# Reading an antibody interface with a Certrevirus DUF2187 protein

The target is a DUF2187 domain-containing protein from Certrevirus: MQMNDFVGNPLTIGDEVVFTEYKRHGMTCGKIIGFSKTLHMAIIEYTSEGGSVRKTKKTSGYVVKVVK

The starting antibody Fv: VH: EVQLVESGGGLVQPGGSLRLSCAASGYTSSDHYDHWVRQAPGKGLEWVARVNMKDGSTSYNQKFKGRFTLSVDNSKNTAYLQMNSLRAEDTAVYYCARGDLEWWGQGTLVTVSS VL: DIQMTQSPSSLSASVGDRVTITCRSSQSIDDGDGNDDLHWYQQKPGKAPKLLIYTADFLESGVPSRFSGSGSGTDFTLTISSLQPEDFATYFCSQFWDGATTFGQGTKVEIK

This is the structural model for those sequences.
Amino acid sequence: MQMNDFVGNPLTIGDEVVFTEYKRHGMTCGKIIGFSKTLHMAIIEYTSEGGSVRKTKKTSGYVVKVVK
Amino acid sequence: EVQLVESGGGLVQPGGSLRLSCAASGYTSSDHYDHWVRQAPGKGLEWVARVNMKDGSTSYNQKFKGRFTLSVDNSKNTAYLQMNSLRAEDTAVYYCARGDLEWWGQGTLVTVSS
Amino acid sequence: DIQMTQSPSSLSASVGDRVTITCRSSQSIDDGDGNDDLHWYQQKPGKAPKLLIYTADFLESGVPSRFSGSGSGTDFTLTISSLQPEDFATYFCSQFWDGATTFGQGTKVEIK
Repeated sequence: MQMNDFVGNPLTIGDEVVFTEYKRHGMTCGKIIGFSKTLHMAIIEYTSEGGSVRKTKKTSGYVVKVVK
Repeated sequence: EVQLVESGGGLVQPGGSLRLSCAASGYTSSDHYDHWVRQAPGKGLEWVARVNMKDGSTSYNQKFKGRFTLSVDNSKNTAYLQMNSLRAEDTAVYYCARGDLEWWGQGTLVTVSS
Repeated sequence: DIQMTQSPSSLSASVGDRVTITCRSSQSIDDGDGNDDLHWYQQKPGKAPKLLIYTADFLESGVPSRFSGSGSGTDFTLTISSLQPEDFATYFCSQFWDGATTFGQGTKVEIK
């Protein structure tokens, strides 16, 4: 399965990304760790506000690949 | 690892006041929320309030209208809950919690009784 | 405020049983991209709550894999696939979506 970010860049496992959450101001950095084929979502690992390692799922419209 | 320690609980008469403290260690970013959650004996959990540790902004459960006030001391990584006009129904264990309620302290007992 | 209603209020079960607990919110807590702002906690007598499941279906680090969460929108389920002696506790759901946090009333899981 291939999934693109908001601007059309292909996403792969290990990519650094930024994403938004409706309940937080600004953007959060994370890493792609997998994909859900049935939901068409990227699975992203990040560090929570409280310092815990957490996961979230995002569609193409909510994630941007960091290009360095 | 985050550690949260509540203090300031005790026995107080109706109409009295008490200030609870929540001191945090292990993660000191000011970019987080501290919460107070209480639990009356044998009852469920009730959210009381939260404070944004970065800017000091607060949100309160409307049930406690004007009686409880949150404040912060960022130099000590500590949040305070000032409780005034206490009533018997305010008797509970008061927990502090951090972030999206993933880290909790041990709780401090407040008993309001004549 | 968003009300959270748990069912059942209590249950009795034996070690090895599959246990399900439901939580219903009075309105949708979906964040618009499929992340429901629903969390599950375990509480033992005299102890603080411990986070088990966050965002409906993600397992907190260090929590045994027999715990799982499911559901979306307004209807959510916590499942313990094979109940262990240490799982006898009270379980709460919570939501954090609407600026105020609310908890379900709790479900006490007791040994049969």

Numbering runs sequentially along each chain. Antibody residues are marked heavy or light, and unmarked residues belong to the target. The site follows the target's strands and turn from S48 to K58, including a basic stretch (R54, K55, K57, K58), with loop residues Y22, K23 and Y62 nearby. All structures and binding outcomes here are computer predictions, not measurements.

## Mutant 1

Light G32→F replaces a glycine that grazes Y62, and light W97→Y a ring resting against Y22. The pair is predicted to leave an equally good binder. Both new rings only brush those tyrosines, and light D37 loses its salt bridge to K23. Neither contact seems critical in this pose, and the starting Fv remains the working design.

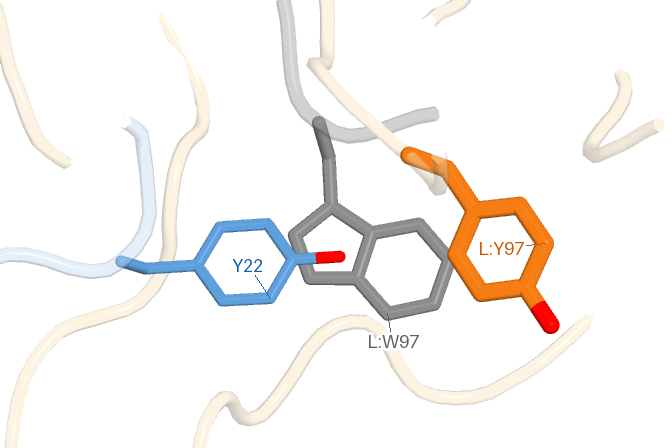
Light W97→Y beside Y22, with the old side chain gray, the new one orange and the target blue. Dashes in these pictures mark polar contacts in a single prediction; the text counts only contacts that most of the models share.

## Mutant 2

Heavy H32→N changes a residue lying against E49, while heavy N52→Y changes one without a steady contact. With these installed, the binder is expected to prove equivalent. The asparagine still meets E49 and the tyrosine reaches H25, apparently to little effect, so neither is kept.

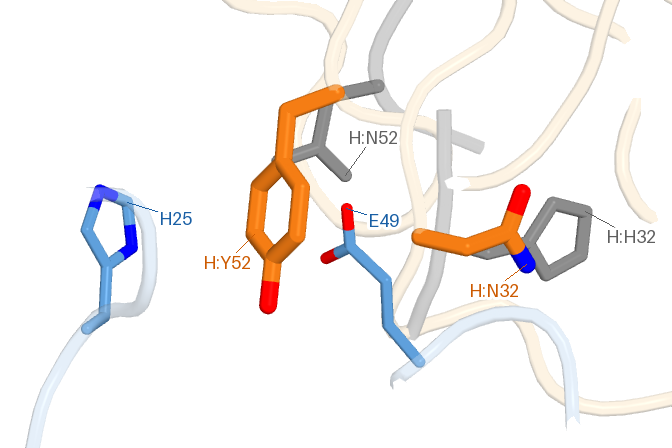
Heavy H32→N and N52→Y with target H25 and E49.

## Mutant 3

Heavy N52→W enlarges that same idle residue. Heavy E102→D shortens an acid that hydrogen-bonds to S48 and S52 and pairs with R54. Predicted affinity is roughly maintained. The tryptophan contacts R24 and hydrogen-bonds to H25, while the aspartate holds R54 but loses both serines. Gains and losses may cancel, and the working design stands.

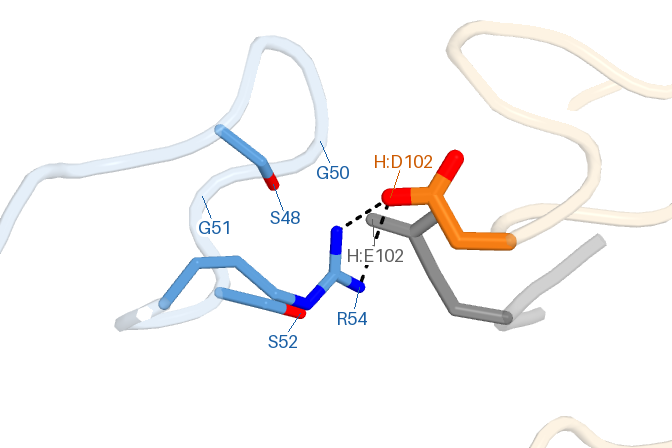
Heavy E102→D near target S48, S52 and R54.

## Mutant 4

Heavy D34→N alters a residue with no steady contact, and light F96→D one that just grazes K23. Together they leave a far stronger binder in the model and become the working design.

Neither new residue holds the target, but the pose shifts. Heavy H32 moves from E49 to hydrogen-bond with the G51 backbone, and heavy Y33 gains a hydrogen bond to E49. The benefit is probably indirect and cannot be assigned to either substitution alone.

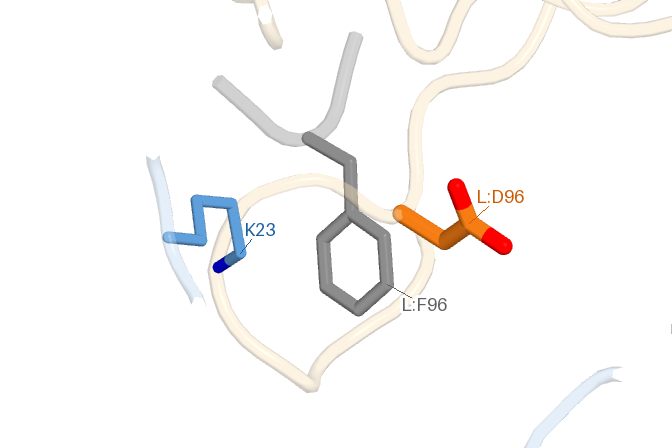
Light F96→D near target K23.

## Mutant 5

Light D31→F removes an acid that sits near the like-charged E21 but hydrogen-bonds to the Y22 and K23 backbone. Light N35→G removes hydrogen bonds to T56 and the K57 backbone. With both installed, the binder is predicted to be far inferior. The pose shifts, the phenylalanine finds no steady partner and the glycine only skims K57. The lost polar anchors likely outweigh any relief of repulsion.

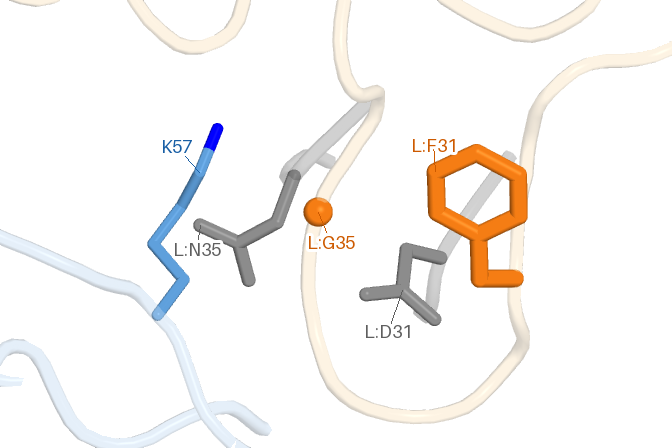
Light D31→F and N35→G near target K57, with the old binder overlaid on the new pose.

## Mutant 6

Light F58→Y changes a ring lying across K55, T56 and K57, and light W97→F one that now packs and backbone-bonds with K23. Computed affinity decreases sharply. The tyrosine retains only K55, and the phenylalanine moves to Y22. Conservative as they look, these swaps may spoil the fit of rings against the lysines' hydrocarbon stems.

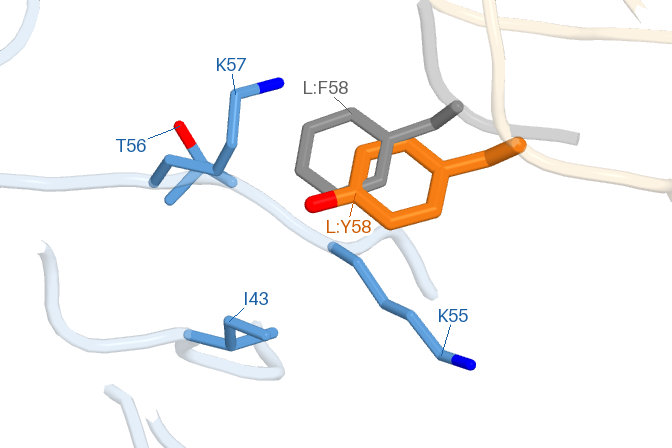
Light F58→Y with target I43, K55, T56 and K57.

## Mutant 7

Heavy H32→N returns, now replacing the G51 backbone partner, alongside light D96→Y at a position without steady contact. This leaves a much weaker predicted binder. The pose shifts, the asparagine merely brushes E49 and G50, and the tyrosine settles against K23. The asparagine was tolerated in mutant 2, so either the histidine matters more now or an aromatic at light 96 undoes the favorable pose.

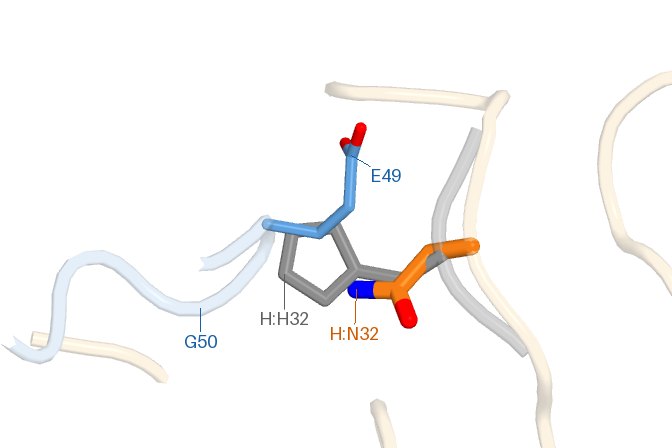
Heavy H32→N near target E49 and G50, with the old binder overlaid on the new pose.

## Mutant 8

Heavy D100→S replaces an acid that bonds with S48 and S52 and forms a salt bridge to R54. Light D37→N neutralizes one grazing K23. With these installed, the modelled binder proves far inferior. The serine hardly reaches R54, the asparagine has no steady partner, and heavy H32 releases G51. Dismantling the network around heavy D100 is the likelier cause, though both substitutions remove negative charge facing basic residues.

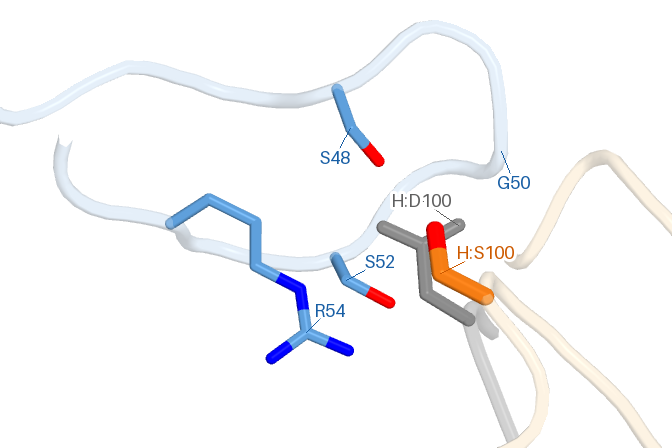
Heavy D100→S with target S48, G50, S52 and R54.

## Mutant 9

Heavy H32→S changes the G51 partner, and light N35→D the partner of T56 and K57. Predicted affinity falls steeply. The aspartate keeps both hydrogen bonds and adds a salt bridge to K58. However, the serine only grazes E49, the pose shifts, and heavy Y33 loses E49 and G50. That suggests a new ion pair cannot replace the grip on the turn.

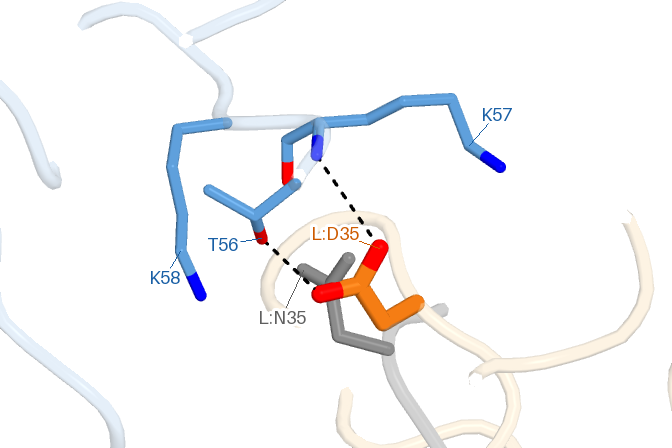
Light N35→D with target T56, K57 and K58.

## Mutant 10

Heavy S30→T and heavy M53→P both change residues with no steady target contact. They leave a stronger binder in the prediction, and the working design takes both. Neither new residue engages the target, and heavy Y33 loses a hydrogen bond to E49, so contacts don't explain the gain. A branched threonine or rigid proline might steady the loops.

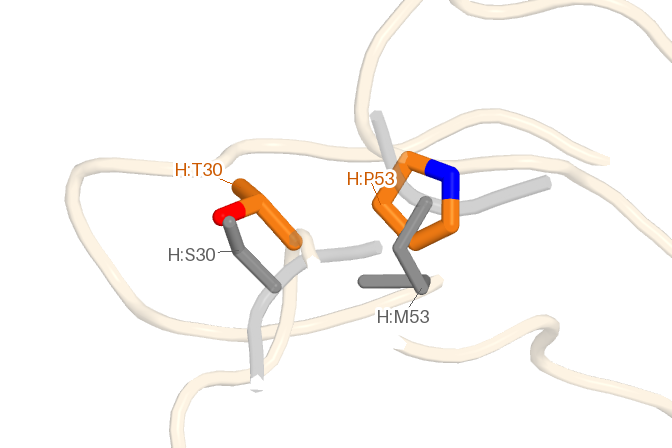
Heavy S30→T and M53→P, with no target residue close enough to draw.

## Mutant 11

Heavy H32→G strips away the side chain facing G51, while light N35→D revisits the T56 and K57 contact. With both installed, the binder is expected to be far inferior. The glycine just skims G50 and G51. The aspartate keeps T56 and pairs with K58, but drops the K57 backbone. Losing the histidine is again a plausible cause, though the aspartate may share responsibility.

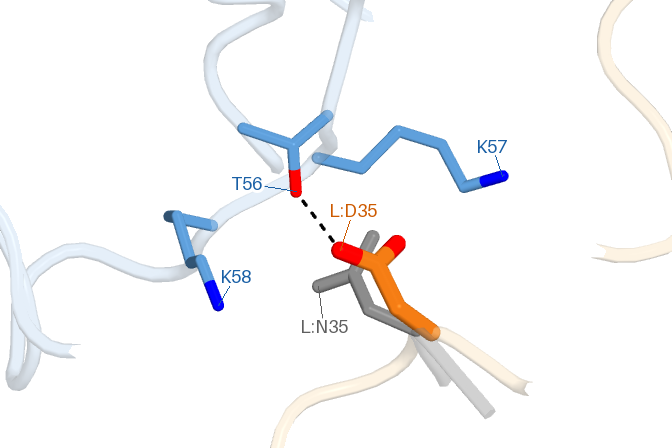
Light N35→D beside target T56, K57 and K58.

## Mutant 12

Light G32→N fills a position grazing Y22 and K58, and light W97→E replaces the ring against K23. Computed affinity decreases. The asparagine only brushes Y62, the glutamate makes no salt bridge with K23, and light D30 leaves Y22. This lysine may be better served here by a broad ring than by an opposite charge.

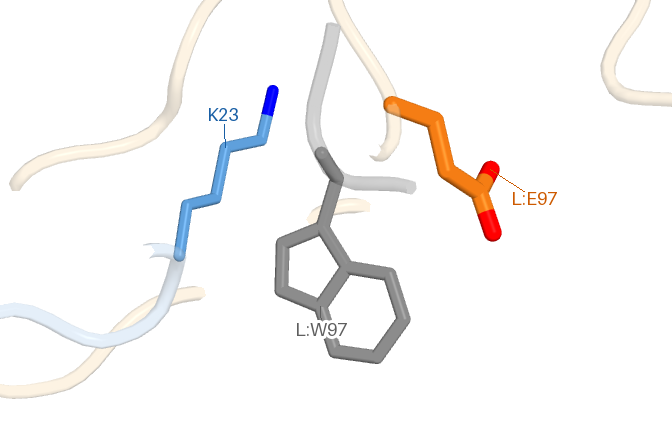
Light W97→E beside target K23.

## Mutant 13

Heavy H32→G removes the G51 partner, and heavy D100→N neutralizes the acid bonded to S48, S52 and R54. The pair leaves a far weaker predicted binder. The glycine hardly meets the turn, and the asparagine hydrogen-bonds to both serines but cannot form the R54 salt bridge. Charge may matter here, although mutant 11 fares similarly with that acid intact.

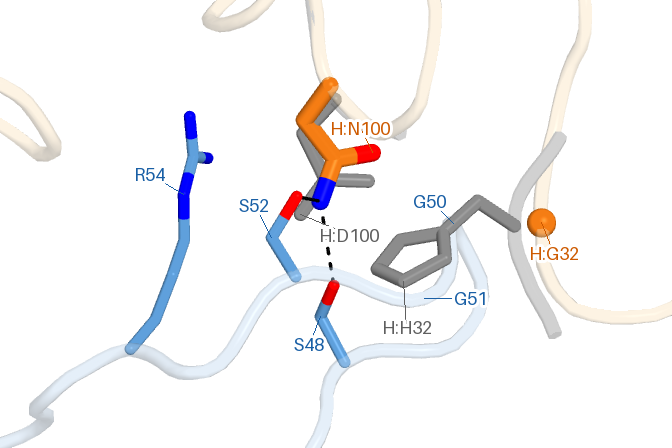
Heavy D100→N and H32→G with target S48, G50, G51, S52 and R54.

## Mutant 14

Heavy E102→S shortens a partner of S52. Light Y54→N replaces a framework tyrosine that lies against R54 and hydrogen-bonds to the K55 backbone. With these installed, the modelled binder proves inferior. The serine preserves the S52 bond, but the asparagine only grazes R54 and K55. The missing tyrosine looks the likelier cost, even though light D96 now pairs with R54.

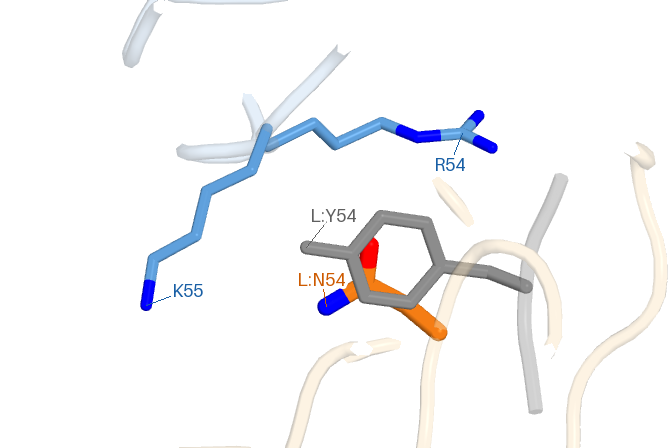
Light Y54→N with target R54 and K55.

## Mutant 15

Heavy E102→Q neutralizes the S52 partner, and light F58→W enlarges the ring spanning K55 to K57. Predicted affinity decreases. The glutamine keeps S52, while the tryptophan gains a K55 backbone bond but loses K57. Tyrosine also lost K57 in mutant 6, hinting that phenylalanine fits this surface better.

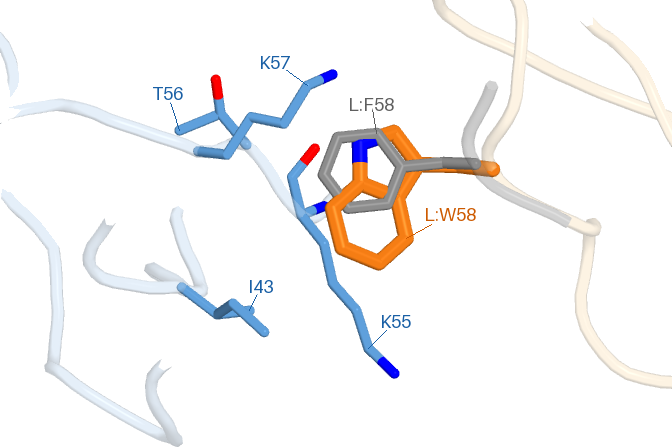
Light F58→W with target I43, K55, T56 and K57.

## Mutant 16

Light D33→A trims a residue that hydrogen-bonds to T59 and nestles among M41, K58 and Y62. Light Y54→W changes the R54 and K55 partner. These leave a weaker binder in the model. The alanine makes only glancing contacts, and the tryptophan retains R54 without the K55 backbone bond. The lost hydrogen bonds probably account for the decline.

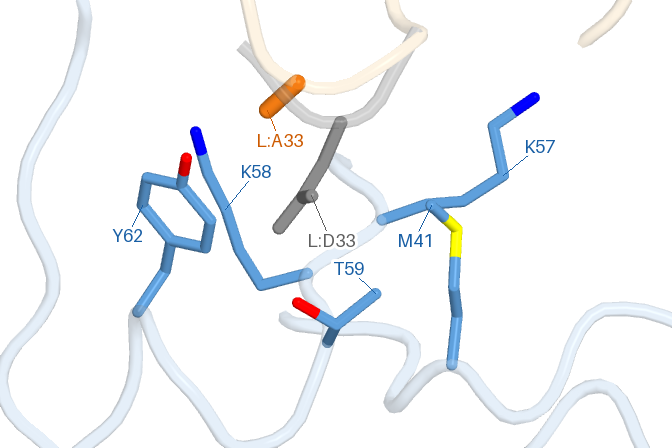
Light D33→A with target M41, K57, K58, T59 and Y62.

## The resulting design

The best design is mutant 10, carrying heavy S30→T, D34→N and M53→P with light F96→D. It is predicted to bind far better than the start, with a confidently modelled interface.

Final sequence: VH: EVQLVESGGGLVQPGGSLRLSCAASGYTSTDHYNHWVRQAPGKGLEWVARVNPKDGSTSYNQKFKGRFTLSVDNSKNTAYLQMNSLRAEDTAVYYCARGDLEWWGQGTLVTVSS VL: DIQMTQSPSSLSASVGDRVTITCRSSQSIDDGDGNDDLHWYQQKPGKAPKLLIYTADFLESGVPSRFSGSGSGTDFTLTISSLQPEDFATYFCSQDWDGATTFGQGTKVEIK

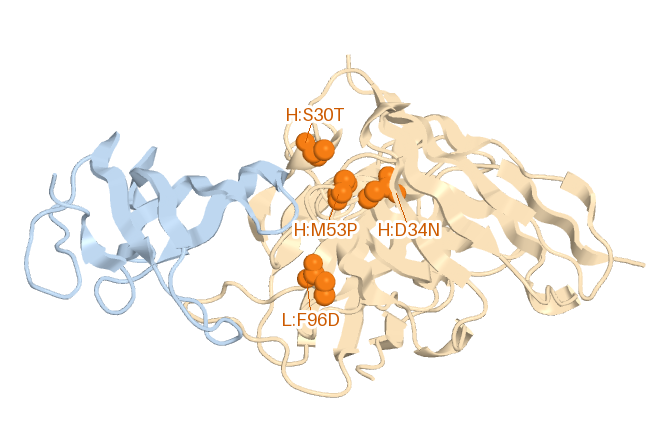
The final complex, with the target pale blue, the binder pale orange and side chains changed from the start as orange spheres.

## What this target wants

Every mutant changes two residues, so single-position preferences are inferences. The predictions favor hydrogen bonds to the target's exposed backbone: heavy H32 and Y33 at the G50–G51 turn, light D31 at Y22 and K23, and light N35 and Y54 along K55 to K57.

They also favor acids in particular places, with heavy D100 joining S48, S52 and R54, and light D33 at T59. Light D37 and D57 pair with K23 and K57. The long basic side chains suit aromatic partners too: tyrosine at light 54, phenylalanine at light 58 and tryptophan at light 97. Heavy 102 keeps its S52 bond as glutamate, glutamine or serine, though both mutants that test the last two are predicted weaker.

The predictions argue against shrinking heavy H32 in the final pose, neutralizing heavy D100, swapping those aromatics or giving up backbone bonds for an extra salt bridge. Both predicted gains come from positions with little or no target contact, so the residues supporting the loops deserve attention as well.